The target is a bacterial ribosomal subunit interface protein, or possibly one domain of it. The binding site centers on an exposed β-strand near its N-terminus, flanked by the face of the sheet on one side and an arginine-bearing helix on the other.

Target sequence: MRITITARHTAVDDDLRAHTRERLEKVVKLVRRPHHAHVIFTEDHGEAGVEIEIHAPRGRIHVAKSQAGDHRSALDSAIARVKRQLLDGKQTPRARRTTRRGRGNGSRVPETR

Starting minibinder, 68 residues: MIRVKRISDNFFEFYDSNGKKLADLTVFRESSSARDILEAFLESFKFDREVSPEEIDDMYRQLKRLLQ

Predicted complex (target, then binder):
């Protein structure tokens, strides 16, 4: 499986890239026939960000994002999040959660302006 | 236009026309194609600005030459 790491508007050294590959290789073993994985390192408002995308069969894409004071901490948090998504999908393959908290009951919304 | 440099076998840098680095990209699979690398860059860069079809074609040509 292909793994790509992109640093966007920030610098990422070789040690972090190697660490990312090692961590991600373990996580992708939770996916059957993964197509590819992409890790994006960013910096926004002085905060380190990491996005992980794992592309799986049937057009499934598992995405996790985290921010922290440094990229390694953000990476570790994003890894934990995507790992949980993968494990949850394995345990409940037919379960579908509708987490959409809609507008509530009808349009009785504008009480506070 | 976006200029692509191959720094090592699996490490690429992307620059704007002013010479400012837009991103770098590391690929951990040696057999990655020019299309695979191009798609990874575009996926990460989509939040900065749209990349024109002409820029995409030009980057693809650069990547093909760099991977030869």
């Amino acid at each position: 499986m292909r793994i790509t790491i992109t640093a966007r508007h920030t610098a990422v050294d070789d040690d972090l890239r190697a660490h990312t590959r090692e961590r991600l290789e373990k996580v992708v073993k939770l996916v059957r026939r993964p197509h590819h994985a992409h890790v994006i390192f960013t910096e926004d408002h002085g905060e380190a960000g990491v996005e992980i995308e794992i592309h799986a069969p049937r057009g499934r894409i598992h995405v996790a994002k985290s921010q922290a004071g440094d990229h390694r901490s953000a990476l570790d948090s994003a890894i934990a999040r995507v790992k949980r998504q993968l494990l949850d999908g394995k345990q409940t393959p037919r379960a579908r959660r509708t987490t959409r908290r809609g507008r509530g009951n009808g349009s009785r919304v504008p009480e506070t302006r | 236009m976006i200029r692509v440099k191959r720094i090592s076998d699996n490490f690429f840098e992307f620059y704007d026309s002013n010479g400012k680095k837009l991103a770098d990209l590391t690929v951990f699979r040696e057999s990655s194609s020019a299309r695979d690398i191009l798609e990874a860059f575009l996926e990460s860069f989509k939040f900065d600005r749209e990349v024109s079809p002409e820029e995409i074609d030009d980057m693809y040509r650069q990547l093909k030459r760099l991977l030869q």

All structures and binding effects here are computed, not measured.

The binder's third strand pairs with the exposed strand, its Asp24, Thr26 and Phe28 making backbone hydrogen bonds to target Ala7, Ile5 and Ile3. Its first helix lies across the sheet, while binder Asp36 and Asp48 form salt bridges with target Arg2 and Arg8. Each round mutates the current lead, initially this starting design.

## Round 1: S44N/D48H

When S44N/D48H is applied, binding should weaken. In the lead, helix residue Ser44 rests against target Thr6 and Ile40, and loop residue Asp48 engages target Arg8 and His9. The variant cannot be placed reliably on the target, so crowding at 44 and loss of charge at 48 are only possible causes. The lead stays.

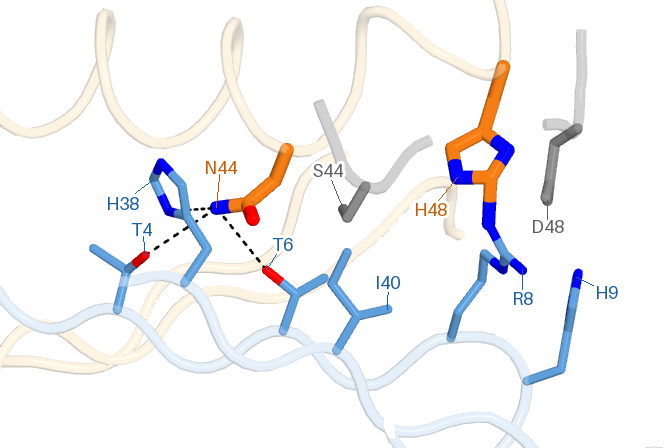
S44N/D48H near target Thr6, Arg8, His9 and Ile40, with old side chains gray, new ones orange and target residues blue. Here and below, any dashes link polar atoms that lie close in one sampled model; the description keeps to bonds found in a majority of the models.

## Round 2: D24I/D48T

Predicted binding with D24I/D48T worsens. The binder gives up the strand aspartate opposite target Ala7 and the loop aspartate paired with target Arg8. Removing acids may be costly at an arginine-rich site, but there is no dependable model of the new contacts, and the pair is dropped.

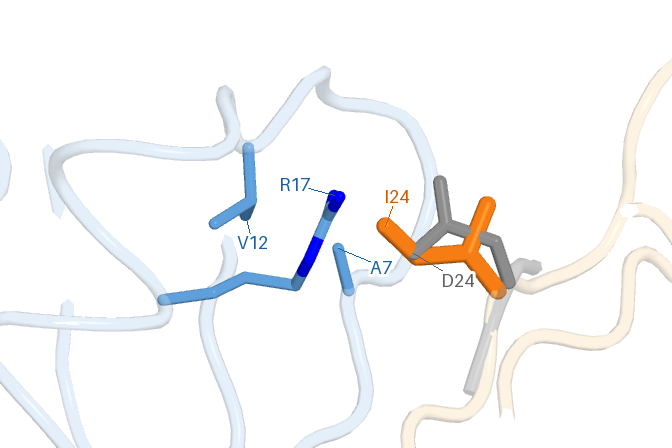
D24I beside target Ala7, Val12 and Arg17.

## Round 3: L25V/T26W/A40R

The L25V/T26W/A40R variant is assessed next, and its computed binding is weaker than the current lead's. Before mutation, binder Leu25 grazes target Ile5 and Thr6, Thr26 hydrogen-bonds to target Arg17, and Ala40 sits against target Thr4. Tryptophan and arginine may be too bulky here, though the variant's placement is too uncertain to tell. None is kept.

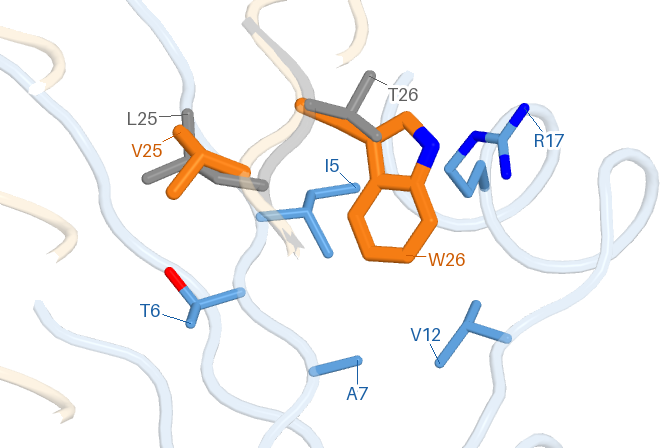
T26W and L25V near target Ile5, Thr6 and Arg17.

## Round 4: L22I/S44A

With L22I/S44A applied, binding should strengthen greatly. Binder Leu22 only brushes target Arg8 and His9, whereas Ile22 lies against that histidine and bonds to it backbone to backbone, extending the strand pairing. Binder Ala44 still touches target Thr6 and adds a backbone hydrogen bond to target Arg8.

Elsewhere, binder Phe45 reaches target Arg8 and Glu39 pairs with target Arg2, although Thr26 loses its bond to target Arg17. Isoleucine favors strands, and alanine favors helices and takes little room, so either could contribute. This variant becomes the lead.

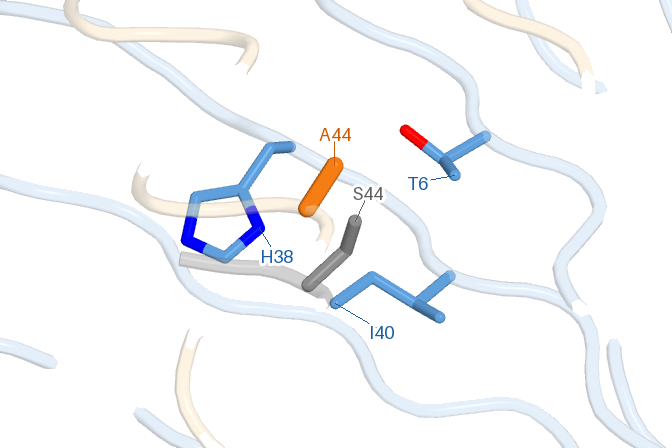
S44A facing target Thr6, His38 and Ile40.

## Round 5: F11Y/E50H

Modelled binding with F11Y/E50H holds. On the binder's second strand, Tyr11 leans on target Arg17 as phenylalanine does, and in the loop His50 takes over glutamate's contact with target His9. Neither gains a new partner, and the lead is unchanged.

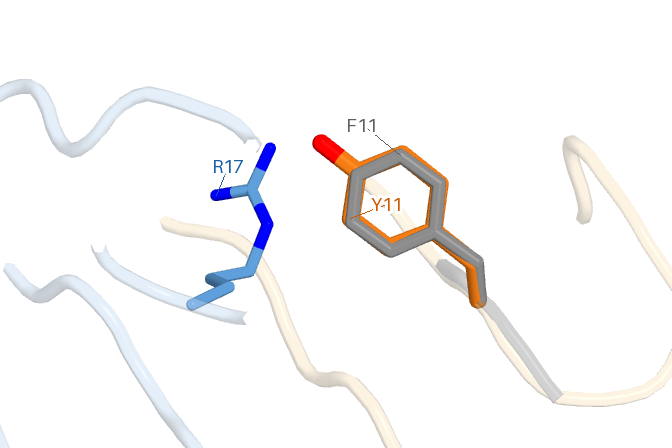
F11Y next to target Arg17.

## Round 6: R29A/E43H

For the R29A/E43H variant, predicted binding is stronger than that of the current lead. Binder Ala29 keeps the loop's contact with target Arg2 without setting one positive charge beside another. In the helix, His43 still touches target His38 and now hydrogen-bonds to target Glu53, an acid that lies close to binder Glu43 in the starting model.

Both mutations plausibly relieve repulsion, and the gain comes despite binder Glu39 losing its salt bridge. Both are carried forward.

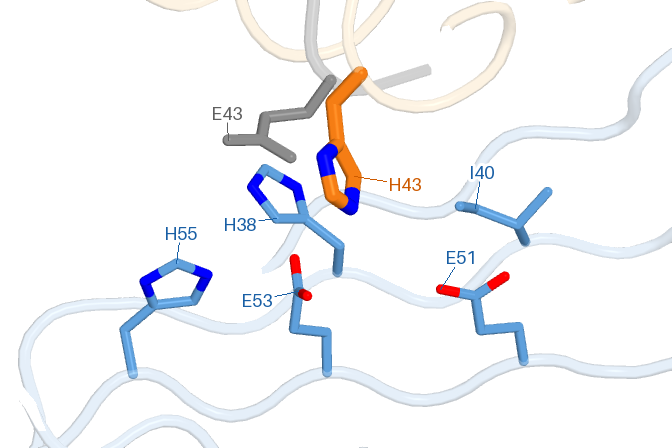
E43H among target His38, Glu51 and Glu53.

## Round 7: H43N/A44Q

When H43N/A44Q is introduced, binding should weaken sharply. Binder Asn43 retains neither of histidine's contacts. Gln44 hydrogen-bonds to target Thr4, Thr6 and His38, yet binder Ala40 leaves target Thr4 and Asp48 loses target Arg8. The longer glutamine may wedge the helix away from the sheet, so its new bonds could come at its neighbors' expense. The lead stands.

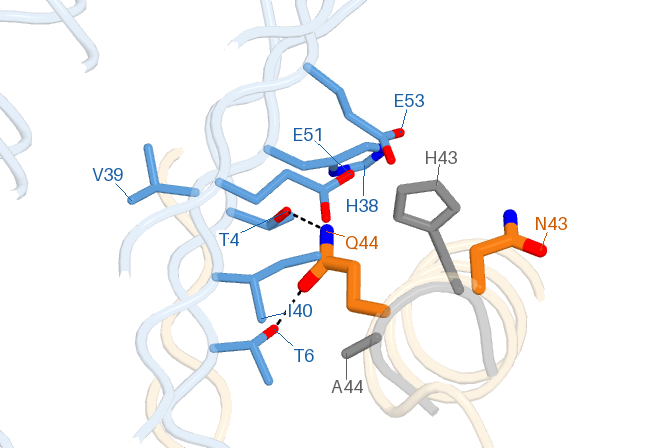
A44Q and H43N near target Thr4, Thr6, His38 and Glu53.

## Round 8: I22N/D24N/L25H

Computed binding with I22N/D24N/L25H worsens greatly. All three sit on the binder's pairing strand, where Ile22 and Asp24 bond to the backbone of target His9 and Ala7. No trustworthy complex emerges. Asparagine's low preference for strands and the missing negative charge are candidate explanations, and the variant is set aside.

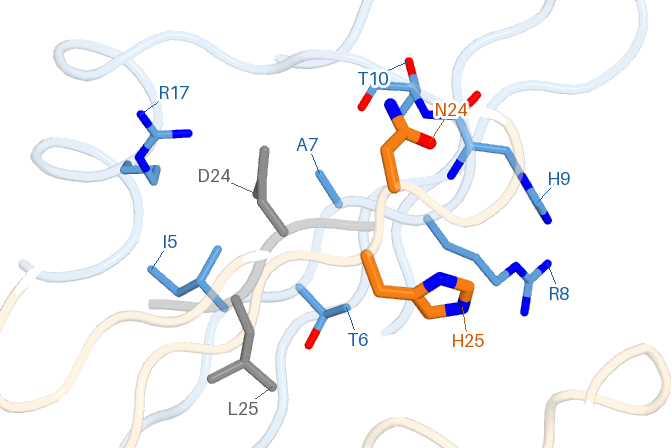
D24N and L25H laid onto the earlier design's pose, near target Thr6, Ala7 and Arg17.

## Round 9: T26F/A40D/A44V

Here the variant is T26F/A40D/A44V, and it is expected to bind more weakly than the current lead. Binder Phe26 rests on target Arg17, Val44 preserves alanine's contacts, and Asp40 forms a salt bridge with target Arg2. However, binder Asp36 loses its own bridge to that arginine, and Val27 parts from target Arg2 and Thr4. The new charge pair seems merely to replace an existing one. The lead is retained.

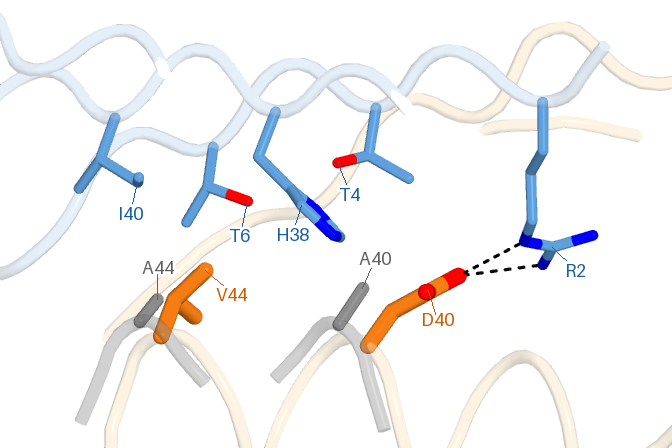
A44V and A40D opposite target Arg2, Thr4, Thr6 and Ile40.

## Round 10: F28W/F45S/D48T

Applying F28W/F45S/D48T should weaken binding substantially. Binder Trp28 adds target Ile3 and Arg17 to the surface that phenylalanine covers. But Ser45 loses its hold on target Arg8 and His9, and Thr48 makes neither aspartate's salt bridge nor its hydrogen bond with that pair. These losses may outweigh the wider packing, or tryptophan may itself fit poorly. All three are dropped.

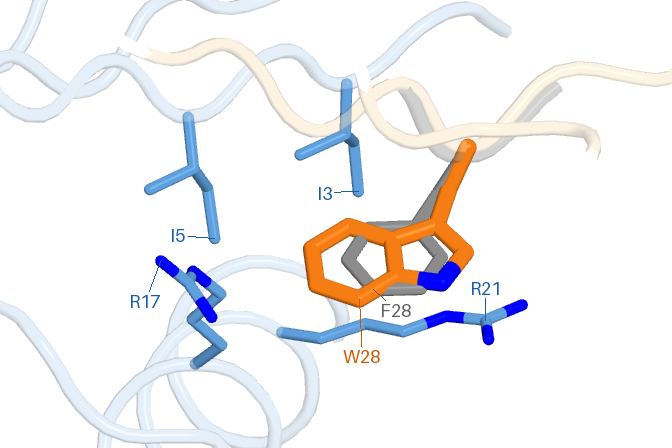
F28W against target Ile3, Ile5, Arg17 and Arg21.

## Round 11: H43S/F45M

Binding with H43S/F45M is predicted to hold. Binder Ser43 loses touch with target His38 but keeps the hydrogen bond to target Glu53, while Met45 leaves target His9 but stays on target Arg8. This suggests that the retained contacts matter more than having a ring at either position. The lead does not change.

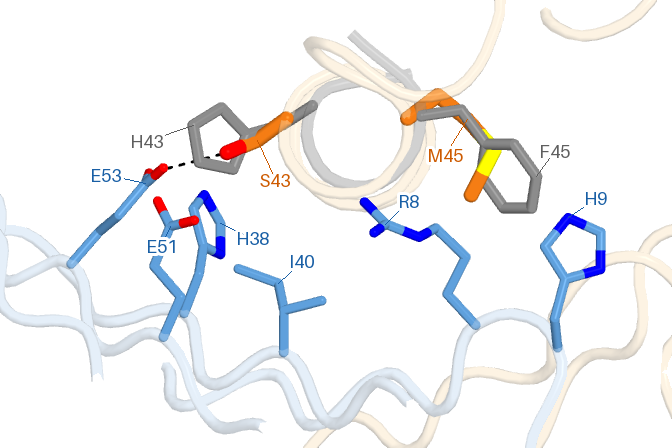
H43S/F45M near target Arg8, His9, His38 and Glu53.

## Round 12: A29Q/H43R

The A29Q/H43R variant has weaker modelled binding than the current lead. Binder Gln29 adds a hydrogen bond to the backbone of target Arg2, and Arg43 forms a salt bridge with target Glu53 while moving from target His38 to His55. Meanwhile, binder Asp48 loses its bridge to target Arg8. The contacts do not clearly explain the decline, though fixing long, flexible side chains in place may carry a cost. Neither is kept.

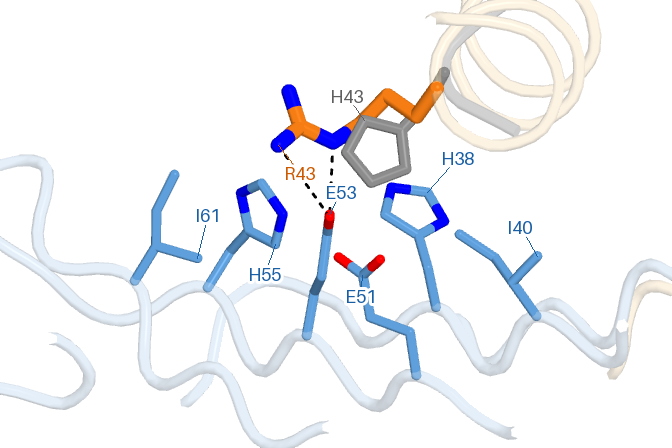
H43R near target His38, Glu53 and His55.

## Round 13: D24V/A29V

When D24V/A29V is applied, binding should fall steeply. Binder Val24 keeps the backbone bond to target Ala7, Val29 still touches target Arg2, and Asp48 shifts its packing from target Arg8 to His9. Such small changes do not account for so large a drop. Losing a negative charge near target Arg17 is one possibility. The lead stays.

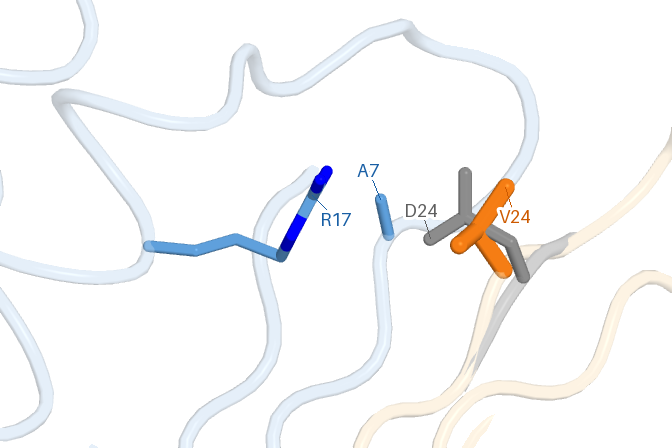
D24V beside target Ala7 and Arg17.

## Round 14: F28E/F45Y

Predicted binding with F28E/F45Y worsens markedly. Binder Glu28 gains a salt bridge to target Arg21 and touches target Ile3, but no longer covers target Ile5. Tyr45 keeps target Arg8 and loses target His9. A carboxylate is probably a poor substitute for a nonpolar ring beside isoleucines, although the tyrosine may share the blame. Both are discarded.

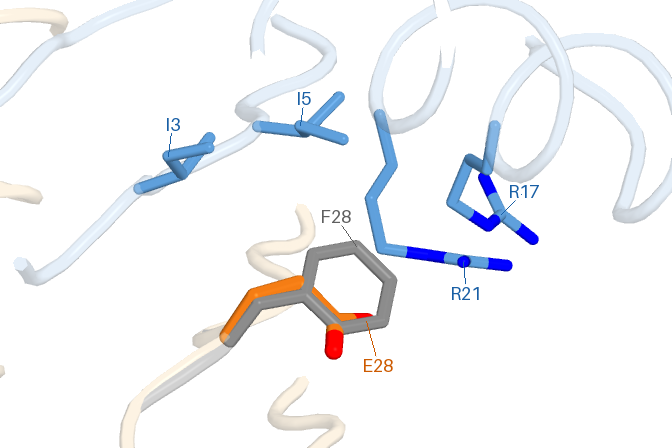
F28E among target Ile3, Ile5, Arg17 and Arg21.

## Round 15: F28L/D36Y

For F28L/D36Y, computed binding is weaker than that of the current lead. Binder Leu28 occupies much the same patch as phenylalanine. In the helix, Tyr36 spreads over target Arg2, Thr4 and His36 and bonds to the arginine's backbone, but cannot replace aspartate's salt bridge. Binder Ala44 also slips off target Ile40. Either the lost charge or the lost ring at 28 could be responsible, and the lead stands.

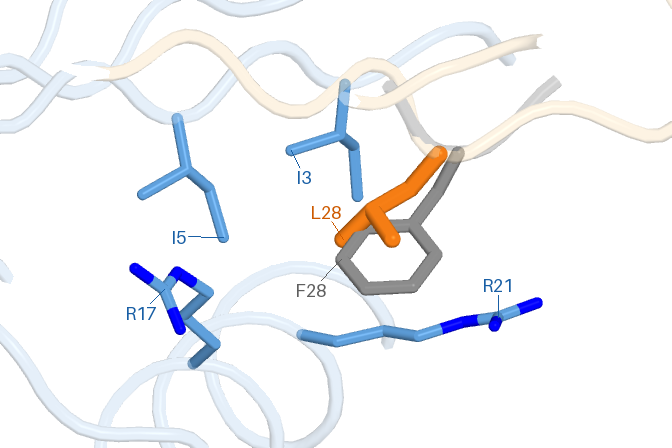
F28L facing target Ile3, Ile5, Arg17 and Arg21.

## Round 16: I22L/F28Y

With I22L/F28Y in place, binding should weaken. Binder Leu22 keeps isoleucine's contacts with target His9, and Tyr28 still covers target Ile5 and Arg21, so the contacts offer no clear reason. Leucine's lower strand preference or a hydroxyl near nonpolar surface might matter. The pair is not adopted.

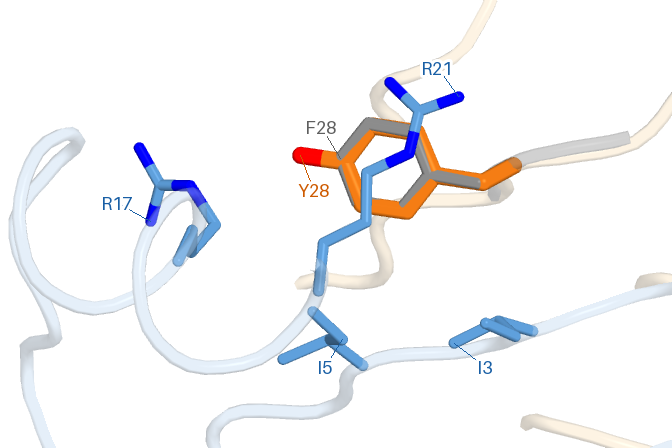
F28Y beside target Ile3, Ile5, Arg17 and Arg21.

## Round 17: I22Y/H43Y/D48Y

Modelled binding with I22Y/H43Y/D48Y worsens. Binder Tyr22 maintains the pairing with target His9, but Tyr43 abandons target His38 and Glu53 for His36, and Tyr48 touches target Arg8 without a salt bridge. The whole binder shifts, taking its Ala44 off target Thr6, perhaps to accommodate the larger rings. The lead is retained.

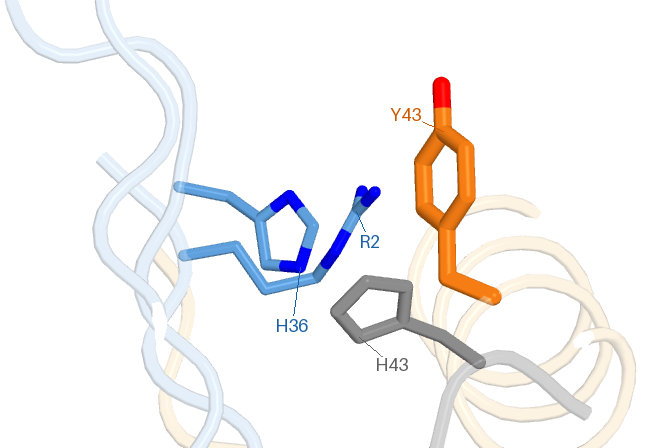
H43Y near target Arg2 and His36, with the old binder laid onto the new pose.

## Round 18: L25Q/S32F/F45M

The L25Q/S32F/F45M variant is predicted to bind more strongly than the current lead. Where binder Leu25 only skims the target strand, Gln25 lies against target Thr6 and hydrogen-bonds to it. Phe32 replaces a loop serine that has no lasting contact and just reaches target Arg2, while Met45 stays on target Arg8.

Binder Val27 and Ala40 lose target Thr4, and His43 loses target His38. Giving the threonine a polar partner is a plausible source of the gain, but no variant isolates it. All three mutations are kept.

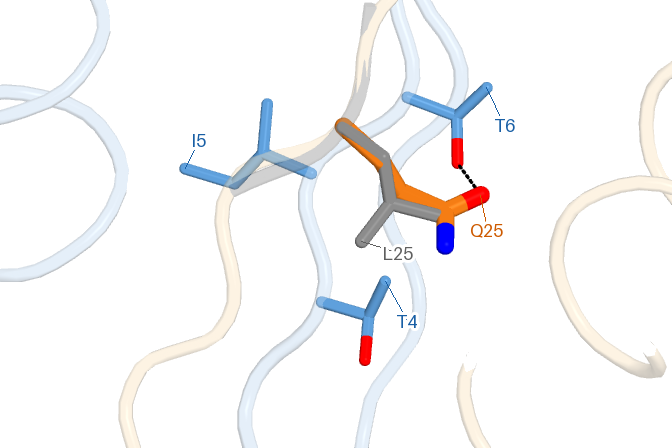
L25Q alongside target Thr4, Ile5 and Thr6.

## What the target wants from a binder

The best design carries L22I/L25Q/R29A/S32F/E43H/S44A/F45M, and its predicted binding is far stronger than the starting design's.

Final sequence: MIRVKRISDNFFEFYDSNGKKIADQTVFAESFSARDILEAFLHAMKFDREVSPEEIDDMYRQLKRLLQ

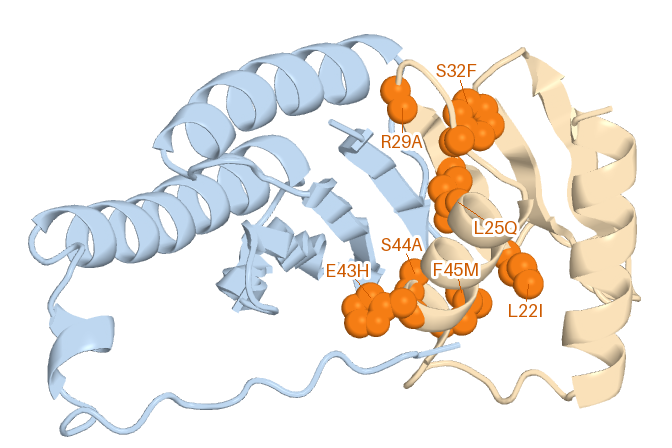
The final complex, with the target pale blue, the binder pale orange and side chains that differ from the start as orange spheres.

The predictions favor a binder strand that pairs through positions 22, 24, 26 and 28 with target His9, Ala7, Ile5 and Ile3. Along it they prefer β-branched Ile22, a hydrogen-bonding Gln25 for target Thr6, and the nonpolar ring of Phe28 over target Ile5 and Arg21. In the final model, binder Asp24 and Thr26 give target Arg17 a salt bridge and a hydrogen bond.

In the binder's helix and loops, they favor small side chains at 29 and 44, a compact hydrogen-bond donor at 43 for target Glu53, and methionine or phenylalanine at 45 against target Arg8. Aspartates at 36 and 48 suit the surroundings of target Arg2 and Arg8.

Variants that remove the acids at binder positions 24, 36 or 48, replace Phe28, or enlarge 40 or 44 are all predicted to bind more weakly, though each carries other mutations too. The models also caution against judging a mutation by its new contacts alone, since added hydrogen bonds and salt bridges often come with losses elsewhere.